# Sequence changes in a nanobody directed at an SMP-30/Gluconolactonase/LRE-like protein

The target is an SMP-30/Gluconolactonase/LRE-like region domain-containing protein from Armatimonadota.

Target sequence: MGFLFGPDIAPELPLVAKFKAEEAIQGVAVDRDFFYAIDNDAIGKYERNTGRKVGVFRSTPQVPLIHMDGGMAMGGKLYCSHSNFPETPMVSSVEIFDARTLQHIGSQSFGLDAGSLVWVDWHDDSWWVCFGHYNGKGGEPGKPNTMTSLVRYDRDWRKRGGYTFPTDVVARWDGMTASGGIWGPDNVLYVTSHHAPEFYIFRLPRSGSVLELQRIVKSPAEGQGLAIDPAHRRLFQIQRKERAVYEFDLAPLLRR

Starting nanobody, numbered sequentially: QVQLQESGGGLVQAGGSLRLSCAASGNISSIFRMGWYRQAPGKEREFVAGIYRSGSPYYADSVKGRFTISRDNAKNTVYLQMNSLKPEDTAVYYCAVDAFDVDDDDGLRRYWGQGTQVTVSS

A model of the two together, with the target as the first chain:
């Protein structure tokens, strides 16, 4: 019963910039100097200040990636979610690239049991991995999108715990899943759906396994992967219809 | 929907050449890869050659050095140049296209052509 839990609904963050990016279909990652637009089978690397494209990865027979989603940049590497969506049984991995060269350098397999891997982040000495579920296309019988989960792993990829999303939030996702996520400052989690023009802010629960919704924020970007820069000053989202990366000022959310 | 139009099959003597074509049309967002399979009478369908969006080709061992796959991105068309043909190359050749359509940016689907007969006589 979620009707006593009324979220704050906040207006759109101030838009700072828009950048055209051919690969802005599934997600975006950002580090100090670059942003990385992520498509199913490609990653484009762009200068953060100018939006100039400086590199690209595309799938080859040797690295035949078919469905990348959200990703994150850390320590000179890109960590990109990957799955066989919309095929079942669901098969998932995290694919690892050198951020300078965009060379594929590794893979962490999650096999069949974890669900459809939609994003990954590093926070509090842990890997946080979101496994999506779907009511229709890409879904498995008996596994509705309310089974979408956020799983914590230690540094060695050993499972340490898991959480699920409040069903009244999941009800807003049109049978789809939490297609983007990233930890922000103040120990809160930012999450997007597949295409809703909003994102959600969660905290870990004091007890139990259901994430605690703090806020819903309107956005002109419609779901998919998102990123926050290392200085915690900017939020990046994609607009799939425009093949663009949007940059927002994060400051209005930080003082709350 | 994506439609495939194949052409270029026929009868040829051993040692000869043929060029197959396959054009993809319809609601295509992007093509991940294109290729050819073949099926001889009494045998299972087998992979022949493929080419990724990047232009990277790959081949079955039985055709390496004799067959060349290429693509024209402007026409969404894949070609198979078959040289030094042998009687064992006799088969129905099927175009295969793995693509993301405009109604499904998230999912890869495979589409098959109707097949074109290649016959290599001694």
């Amino acid at each position: 019963m979620g009707f006593l839990f009324g979220p704050d609904i906040a207006p759109e963050l101030p838009l700072v910039a828009k950048f055209k990016a051919e690969e802005a279909i599934q997600g975006v990652a950002v580090d100090r100097d670059f942003f990385y637009a992520i498509d199913n089978d490609a990653i484009g690397k762009y200068e953060r200040n100018t939006g100039r494209k400086v590199g690209v990865f595309r799938s080859t027979p040797q690295v035949p990636l078919i469905h990348m989603d959200g990703g994150m940049a850390m320590g000179g590497k890109l960590y990109c979610s990957h799955s066989n969506f919309p095929e079942t049984p669901m098969v998932s991995s995290v694919e690892i690239f050198d951020a300078r060269t965009l060379q594929h350098i590794g893979s962490q397999s999650f096999g069949l049991d974890a669900g459809s891997l939609v994003w990954v982040d590093w926070h509090d000495d842990s890997w946080w991995v979101c496994f999506g579920h779907y009511n229709g296309k890409g879904g498995e019988p008996g596994k509705p999108n309310t089974m979408t989960s956020l799983v914590r792993y230690d540094r060695d990829w050993r499972k340490r715990g898991g959480y699920t999303f409040p069903t009244d939030v999941v009800a807003r996702w049109d049978g789809m899943t939490a297609s983007g996520g990233i930890w922000g400052p103040d120990n809160v989690l930012y999450v997007t759906s597949h295409h809703a023009p909003e994102f959600y802010i969660f905290r870990l629960p004091r007890s139990g396994s259901v994430l605690e919704l703090q806020r819903i924020v309107k956005s002109p970007a419609e779901g998919q992967g998102l990123a926050i820069d290392p200085a915690h000053r900017r939020l990046f989202q994609i607009q799939r219809k425009e093949r663009a990366v949007y940059e927002f000022d994060l400051a209005p959310l930080l003082r709350r | 929907q994506v439609q495939l139009q194949e052409s270029g099959g026929g009868l040829v003597q051993a040692g000869g050449s043929l060029r197959l074509s396959c054009a993809a049309s319809g609601n295509i967002s992007s093509i991940f890869r294109m290729g050819w399979y073949r099926q001889a009478p009494g045998k299972e369908r087998e992979f022949v050659a493929g080419i990724y969006r990047s232009g990277s080709p790959y081949y079955a061992d039985s055709v390496k050095g004799r067959f060349t796959i290429s693509r024209d991105n402007a026409k969404n068309t894949v070609y198979l140049q078959m040289n030094s043909l042998k009687p064992e190359d006799t088969a129905v050749y099927y175009c295969a296209v793995d693509a993301f359509d405009v109604d499904d940016d998230d999912g890869l689907r495979r589409y098959w052509g109707q097949g074109t007969q290649v016959t290599v006589s001694s």

All structures and binding outcomes described here are computed predictions, not measurements.

## 1. p.Tyr52Lys and p.Asp106Arg

In the starting nanobody, the first parent sequence, Tyr52 of CDR2 lies against target Ser59, Thr60, Pro61 and Pro64. Asp106 of CDR3 hydrogen-bonds to target Gln26, His67 and His194, touches Phe85 and forms a salt bridge with Arg240. The doubly changed variant is predicted to bind much less strongly, and the model cannot place it reliably. Charge reversal beside target Arg240 and loss of the aromatic ring are both plausible causes.

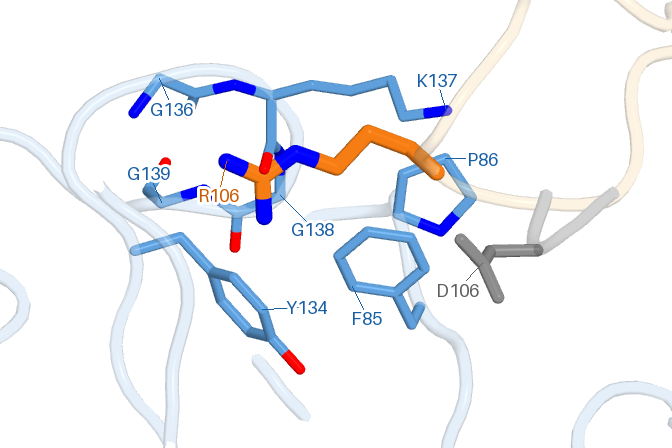
p.Asp106Arg, overlaid on the parent pose near target Phe85, Pro86 and Lys137, with the old side chain gray, the new one orange and target residues blue. Here and below, any dashes link polar atoms that lie close in one sampled model; the description keeps to bonds found in a majority of the models.

## 2. p.Tyr52Arg and p.Asp104Thr

This design replaces the same tyrosine along with Asp104 of CDR3, which pairs with target Lys137. It behaves in the model as a severely compromised binder, with no dependable pose. A cation may be a poor substitute for a ring on an uncharged, proline-containing surface, although removing the Asp104 charge could also contribute.

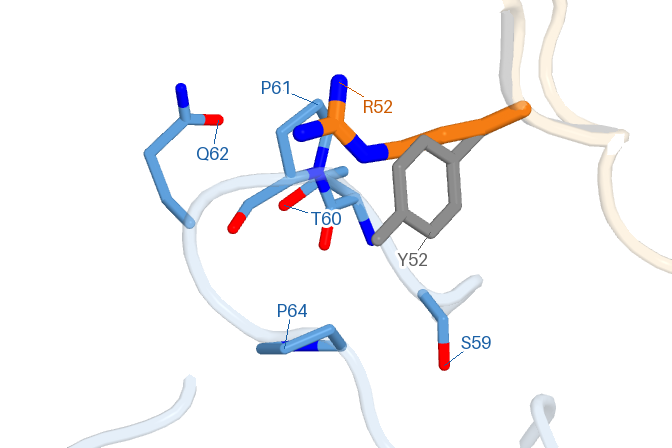
p.Tyr52Arg, overlaid on the parent pose beside target Ser59, Thr60, Pro61 and Pro64.

## 3. p.Ser29Arg and p.Ser54Gly

Ser29 of CDR1 only grazes target Arg243, and Ser54 of CDR2 brushes target Arg58, Ser59 and Thr60. With both changes, predicted affinity rises, and this design becomes the parent sequence.

Arg29 forms a salt bridge with target Asp39, despite lying near the like-charged Arg243, while Gly54 makes no lasting contact. Binder Asp105 also gains contact with target Ile25 and an ion pair with Arg243. The added charge pairing may explain the gain, but neither change is tested alone.

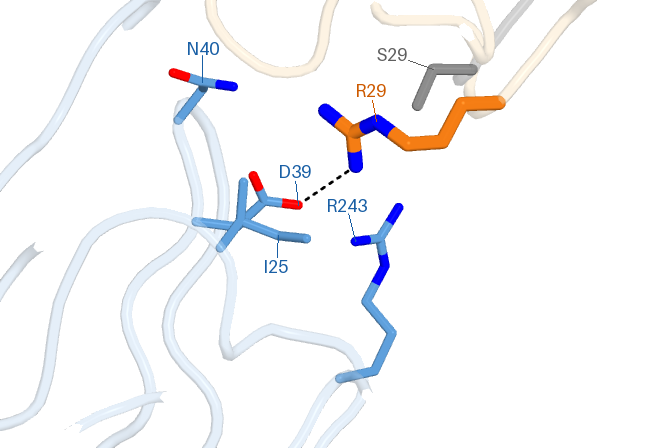
p.Ser29Arg with target Ile25, Asp39, Asn40 and Arg243.

## 4. p.Phe32Tyr

Phe32 of CDR1 rests against target Asp41, Ser59, Leu65 and Ile66. The p.Phe32Tyr variant is expected to bind more strongly and is carried forward.

Tyrosine keeps these contacts and hydrogen-bonds to the backbone of target Pro64 and Leu65. Binder Arg53 also acquires a salt bridge with target Glu22. The likely advantage is a donor that reaches backbone carbonyls, which phenylalanine cannot offer.

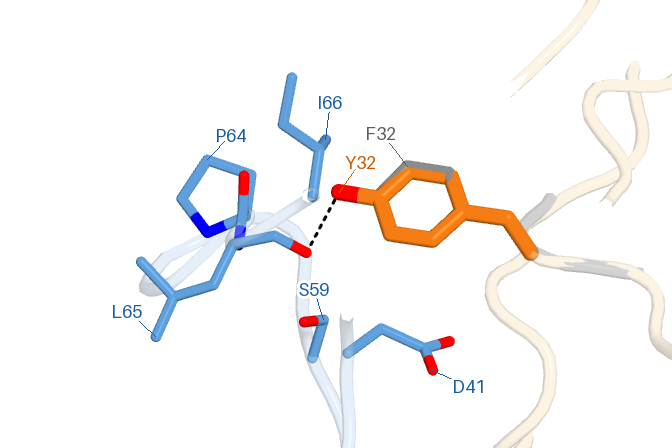
p.Phe32Tyr with target Asp41, Ser59, Pro64, Leu65 and Ile66.

## 5. p.Tyr32Asp and p.Asp105Ser

The newly introduced Tyr32 is replaced together with Asp105 of CDR3, which touches target Ile25, makes a backbone hydrogen bond to Asn40 and pairs with Arg240 and Arg243. The variant is modelled as a far poorer binder, and its position on the target is uncertain. Aspartate at 32 is short, cannot donate to carbonyls and would sit near target Asp41, all plausible liabilities. Ser105 also gives up the charge pairing, so the cost cannot be apportioned.

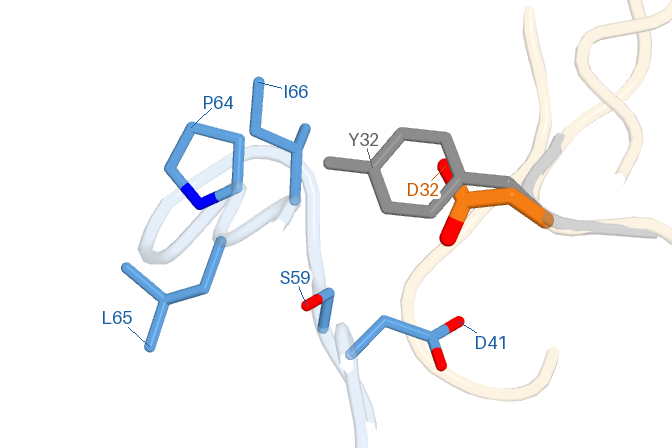
p.Tyr32Asp, overlaid on the parent pose near target Asp41, Pro64, Leu65 and Ile66.

## 6. p.Phe100Trp and p.Gly107Ser

In CDR3, Phe100 contacts target Asn40, while Gly107 scarcely reaches target Pro86 and Lys137. With these substitutions, computed affinity rises, and both enter the parent sequence.

Trp100 covers target Asp41 as well as Asn40, and Ser107 meets target Pro86 and hydrogen-bonds to Lys137. Binder Tyr32 loses contact with target Ser59. The broader ring and the new hydroxyl could each help by filling out the interface.

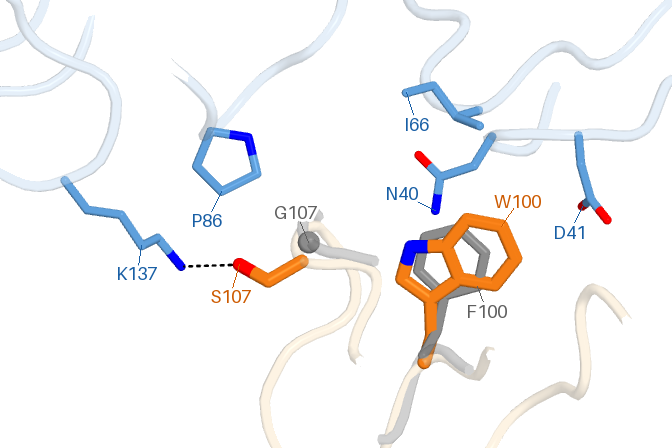
p.Phe100Trp and p.Gly107Ser with target Asn40, Asp41, Ile66, Pro86 and Lys137.

## 7. p.Tyr58Thr

Tyr58 of CDR2 leans on target Pro61. The threonine variant is predicted to bind less strongly, and the parent sequence stays.

Thr58 still touches that proline, but binder Tyr52 loses target Ser59. Aromatic faces pair well with proline rings, so threonine may offer poorer packing and less support for the neighboring tyrosine.

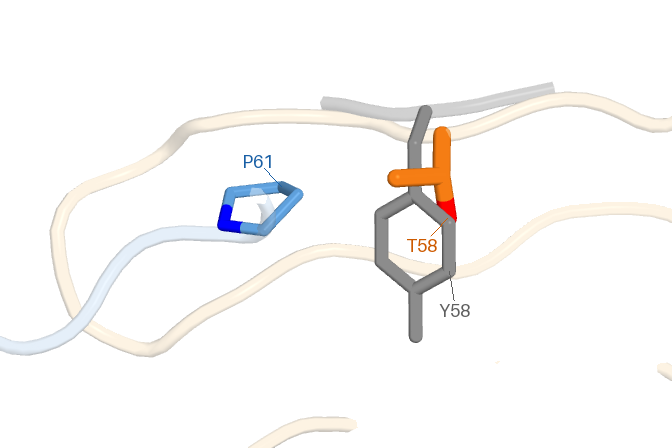
p.Tyr58Thr beside target Pro61.

## 8. p.Ser56Asn

Ser56 of CDR2 also touches target Pro61. Variant p.Ser56Asn behaves in the prediction as roughly equivalent to the parent sequence and is not adopted. Asn56 extends to target Thr60 but gains no hydrogen bond, which may be why the extra contact brings no benefit.

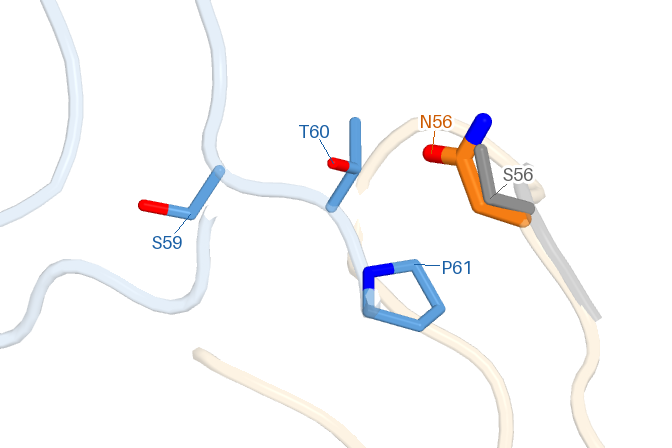
p.Ser56Asn with target Ser59, Thr60 and Pro61.

## 9. p.Tyr58Arg and p.Asp104Tyr

Here the changes replace both Tyr58, the ring against target Pro61, and Asp104, the carboxylate paired with target Lys137. With these changes, predicted affinity falls sharply.

Arg58 still meets the proline, while Tyr104 lies against target Arg240 instead of pairing with Lys137. Binder Arg29 loses target Asp39, and binder Asp105 loses target Ile25 and Asn40. Binder Arg29 and Arg109 now approach target Arg240 and Lys137, respectively. Lost attraction and new repulsion probably add to the cost of removing the ring at 58.

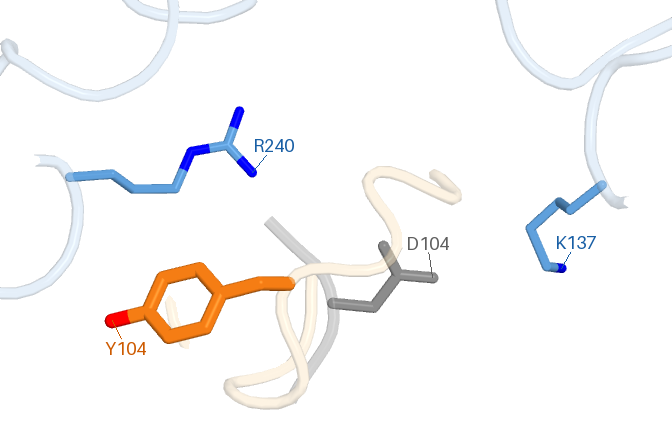
p.Asp104Tyr with target Lys137 and Arg240.

## 10. p.Arg29Thr and p.Tyr52His

In the parent sequence, Arg29 touches target Ile25 and pairs with Asp39, and Tyr52 covers target Ser59, Thr60 and Pro61. This variant is expected to bind far less strongly.

Thr29 only skims target Arg243, and His52 no longer reaches target Ser59. Binder Asp105 loses its Ile25 contact and Arg240 salt bridge, while binder Arg53 switches from target Glu22 to Asp41. Both replacements are smaller and may loosen separate parts of the interface.

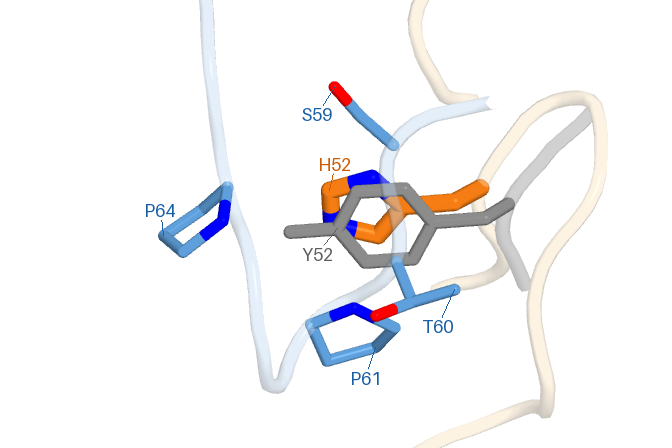
p.Tyr52His with target Ser59, Thr60, Pro61 and Pro64.

## 11. p.Asp104Ser and p.Asp106Glu

Asp104 pairs with target Lys137, and Asp106 sits among target Gln26, His67, Phe85, His194 and Arg240. The variant behaves as a compromised binder in the model.

Ser104 has no persistent partner. Glu106 retains target Phe85, His194 and Arg240 but loses Gln26 and His67. Binder Asp105 trades target Ile25 and Asn40 for Lys137, and binder Ser56 leaves target Pro61. The longer glutamate may displace the loop, although the missing salt bridge at 104 could matter as much.

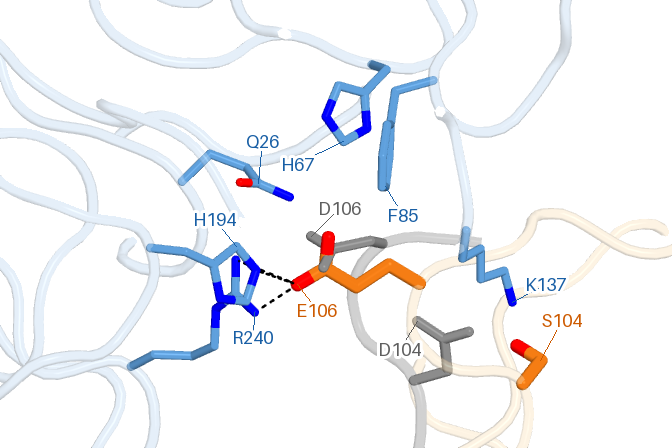
p.Asp106Glu and p.Asp104Ser with target Gln26, His67, Phe85, Lys137, His194 and Arg240.

## 12. p.Tyr52Ser

Tyr52, which spans target Ser59 to Pro61, is now changed alone. With p.Tyr52Ser, the modelled affinity falls. Serine reaches only Pro61, suggesting that the broad ring matters more than a hydroxyl. This agrees with the paired designs carrying lysine, arginine or histidine here.

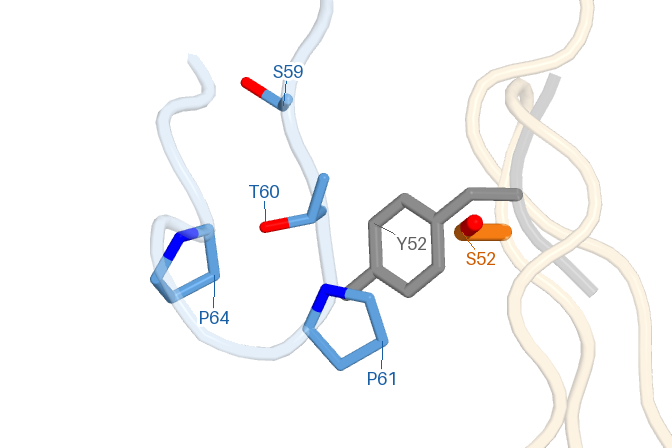
p.Tyr52Ser with target Ser59, Thr60, Pro61 and Pro64.

## 13. p.Tyr52Ser and p.Asp106Glu

The same truncation of Tyr52 is combined with a lengthening of Asp106, the residue bonded to target Gln26, His67, His194 and Arg240. The variant is predicted to bind much less strongly than the parent sequence.

Ser52 again touches only target Pro61. Glu106 keeps most of the aspartate's partners but loses target Gln26, and binder Asp105 no longer pairs with target Arg240. Binder Arg53 moves from target Glu22 to Asp41, and binder Arg109 nears target Lys137. The loss exceeds that of p.Tyr52Ser alone, implying that this site prefers the shorter acid.

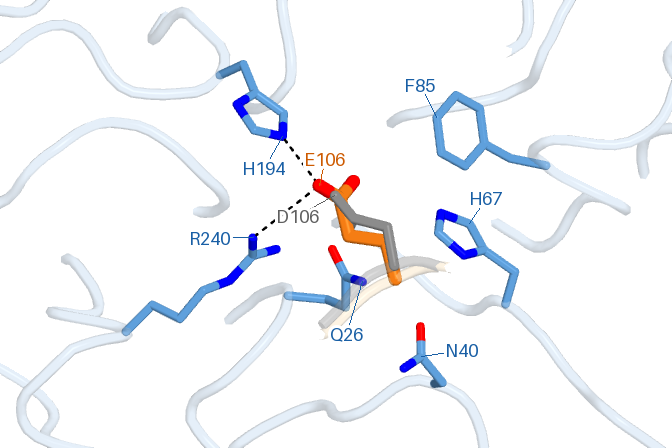
p.Asp106Glu with target Gln26, Asn40, His67, Phe85, His194 and Arg240.

## 14. p.Tyr32Arg

Tyr32 contacts target Asp41 and Ile66 and bonds to the backbone of Pro64 and Leu65. Variant p.Tyr32Arg is predicted to behave much like the parent sequence, which is retained.

Arginine loses target Asp41 but preserves the Ile66 contact and the backbone hydrogen bonds. Reach and hydrogen-bond donation therefore seem more important here than aromatic character.

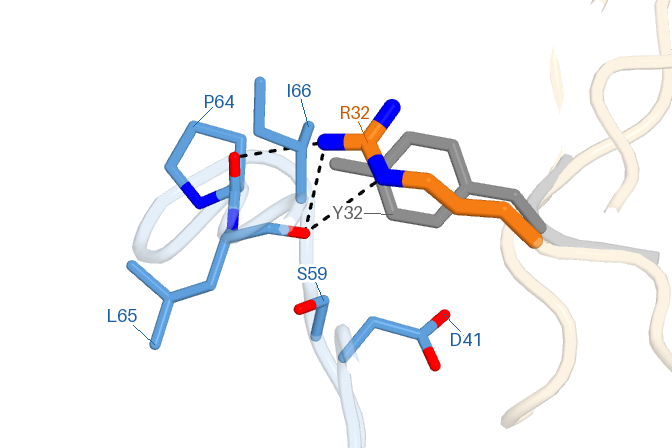
p.Tyr32Arg with target Asp41, Pro64, Leu65 and Ile66.

## 15. p.Pro57Ile and p.Ser107Asp

Pro57 of CDR2 makes only glancing contact with target Pro61, while Ser107 touches target Pro86 and bonds to Lys137. With both replaced, computed affinity drops steeply.

Ile57 has no stable target contact, whereas Asp107 keeps Pro86 and forms a salt bridge with Lys137. Binder Arg53 again exchanges target Glu22 for Asp41, and binder Arg109 approaches target Lys137. These contacts do not readily explain so large a loss; the binder's proline may help to shape CDR2.

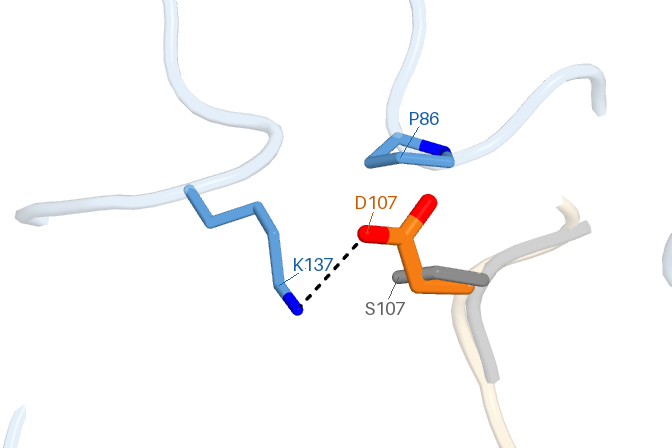
p.Ser107Asp with target Pro86 and Lys137.

## 16. p.Asp105Asn and p.Ser107Lys

These changes remove the Asp105 charge that pairs with target Arg240 and Arg243, and the Ser107 hydroxyl that bonds to target Lys137. The variant is expected to bind about as strongly as the parent sequence and is not carried forward.

Asn105 keeps target Ile25, Asn40 and Arg240 without the salt bridges, and Lys107 finds no regular partner. Binder Asp106 exchanges its bonds to target His194 and Arg240 for an ion pair with Lys137. Binder Trp100 gains a hydrogen bond to target Asp41 and contact with Ile66. These rearrangements may offset the losses.

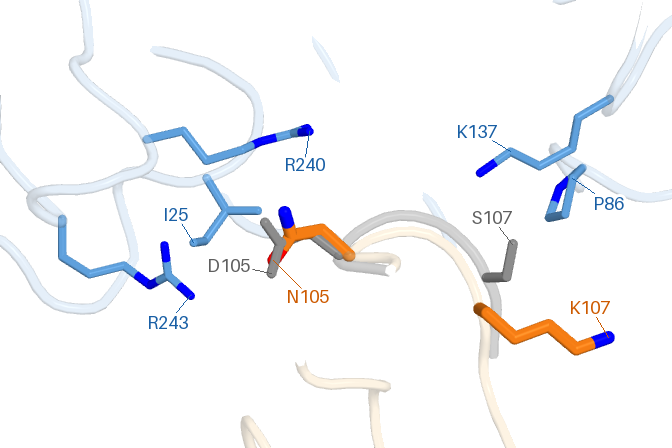
p.Asp105Asn and p.Ser107Lys with target Ile25, Pro86, Lys137, Arg240 and Arg243.

## 17. p.Ser107Asp

Ser107, adjoining target Pro86 and Lys137, is replaced alone. Variant p.Ser107Asp is modelled as a weaker binder.

Asp107 forms a salt bridge with Lys137 but loses Pro86. Another carboxylate directly after binder Asp104, Asp105 and Asp106 may cost more in repulsion and desolvation than the ion pair returns. The decline is milder than in design 15, suggesting that p.Pro57Ile added its own penalty there.

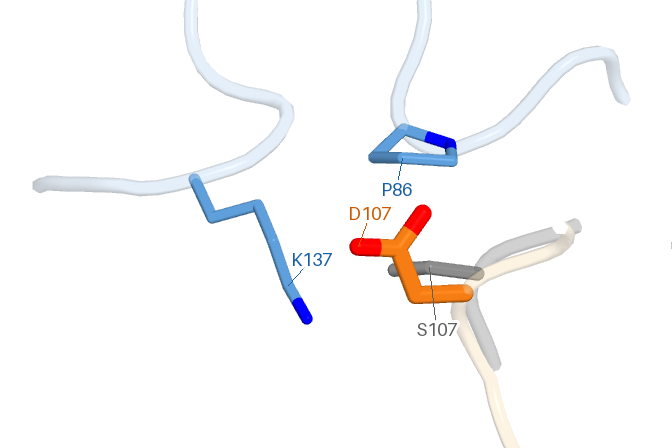
p.Ser107Asp beside target Pro86 and Lys137.

## The resulting nanobody and the target's preferences

Design 6 is the best overall, combining p.Ser29Arg, p.Phe32Tyr, p.Ser54Gly, p.Phe100Trp and p.Gly107Ser. It is predicted to bind far more strongly than the starting nanobody, and its interface is modelled with confidence.

Final sequence: QVQLQESGGGLVQAGGSLRLSCAASGNIRSIYRMGWYRQAPGKEREFVAGIYRGGSPYYADSVKGRFTISRDNAKNTVYLQMNSLKPEDTAVYYCAVDAWDVDDDDSLRRYWGQGTQVTVSS

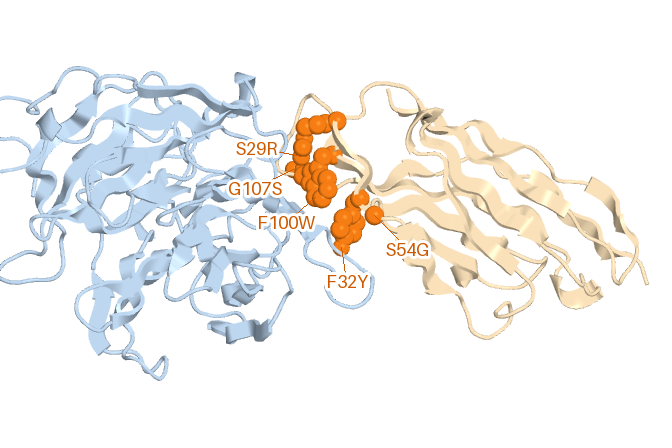
The final complex, with the target pale blue, the binder pale orange and side chains that differ from the start as orange spheres.

The predictions favor tyrosines at binder positions 52 and 58 against the target loop around Pro61, with serine or asparagine at 56 and proline retained at 57. Position 32 suits a long donor, tyrosine or arginine, that reaches the backbone of target Pro64 and Leu65. Arg29 facing target Asp39, Trp100 over target Asn40 and Asp41, and Ser107 beside target Lys137 also appear favorable, although each arrived with another change.

In CDR3, the predictions favor aspartate at 106 within the polar site formed by target Gln26, His67, His194 and Arg240, and probably aspartate at 104 opposite target Lys137. The charge at 105 appears more negotiable, at least when asparagine there accompanies Lys107. The changes to avoid are smaller or cationic replacements for the CDR2 tyrosines, a longer or positive side chain at 106, probably an acid at 32, and aspartate at 107, even though it forms a salt bridge.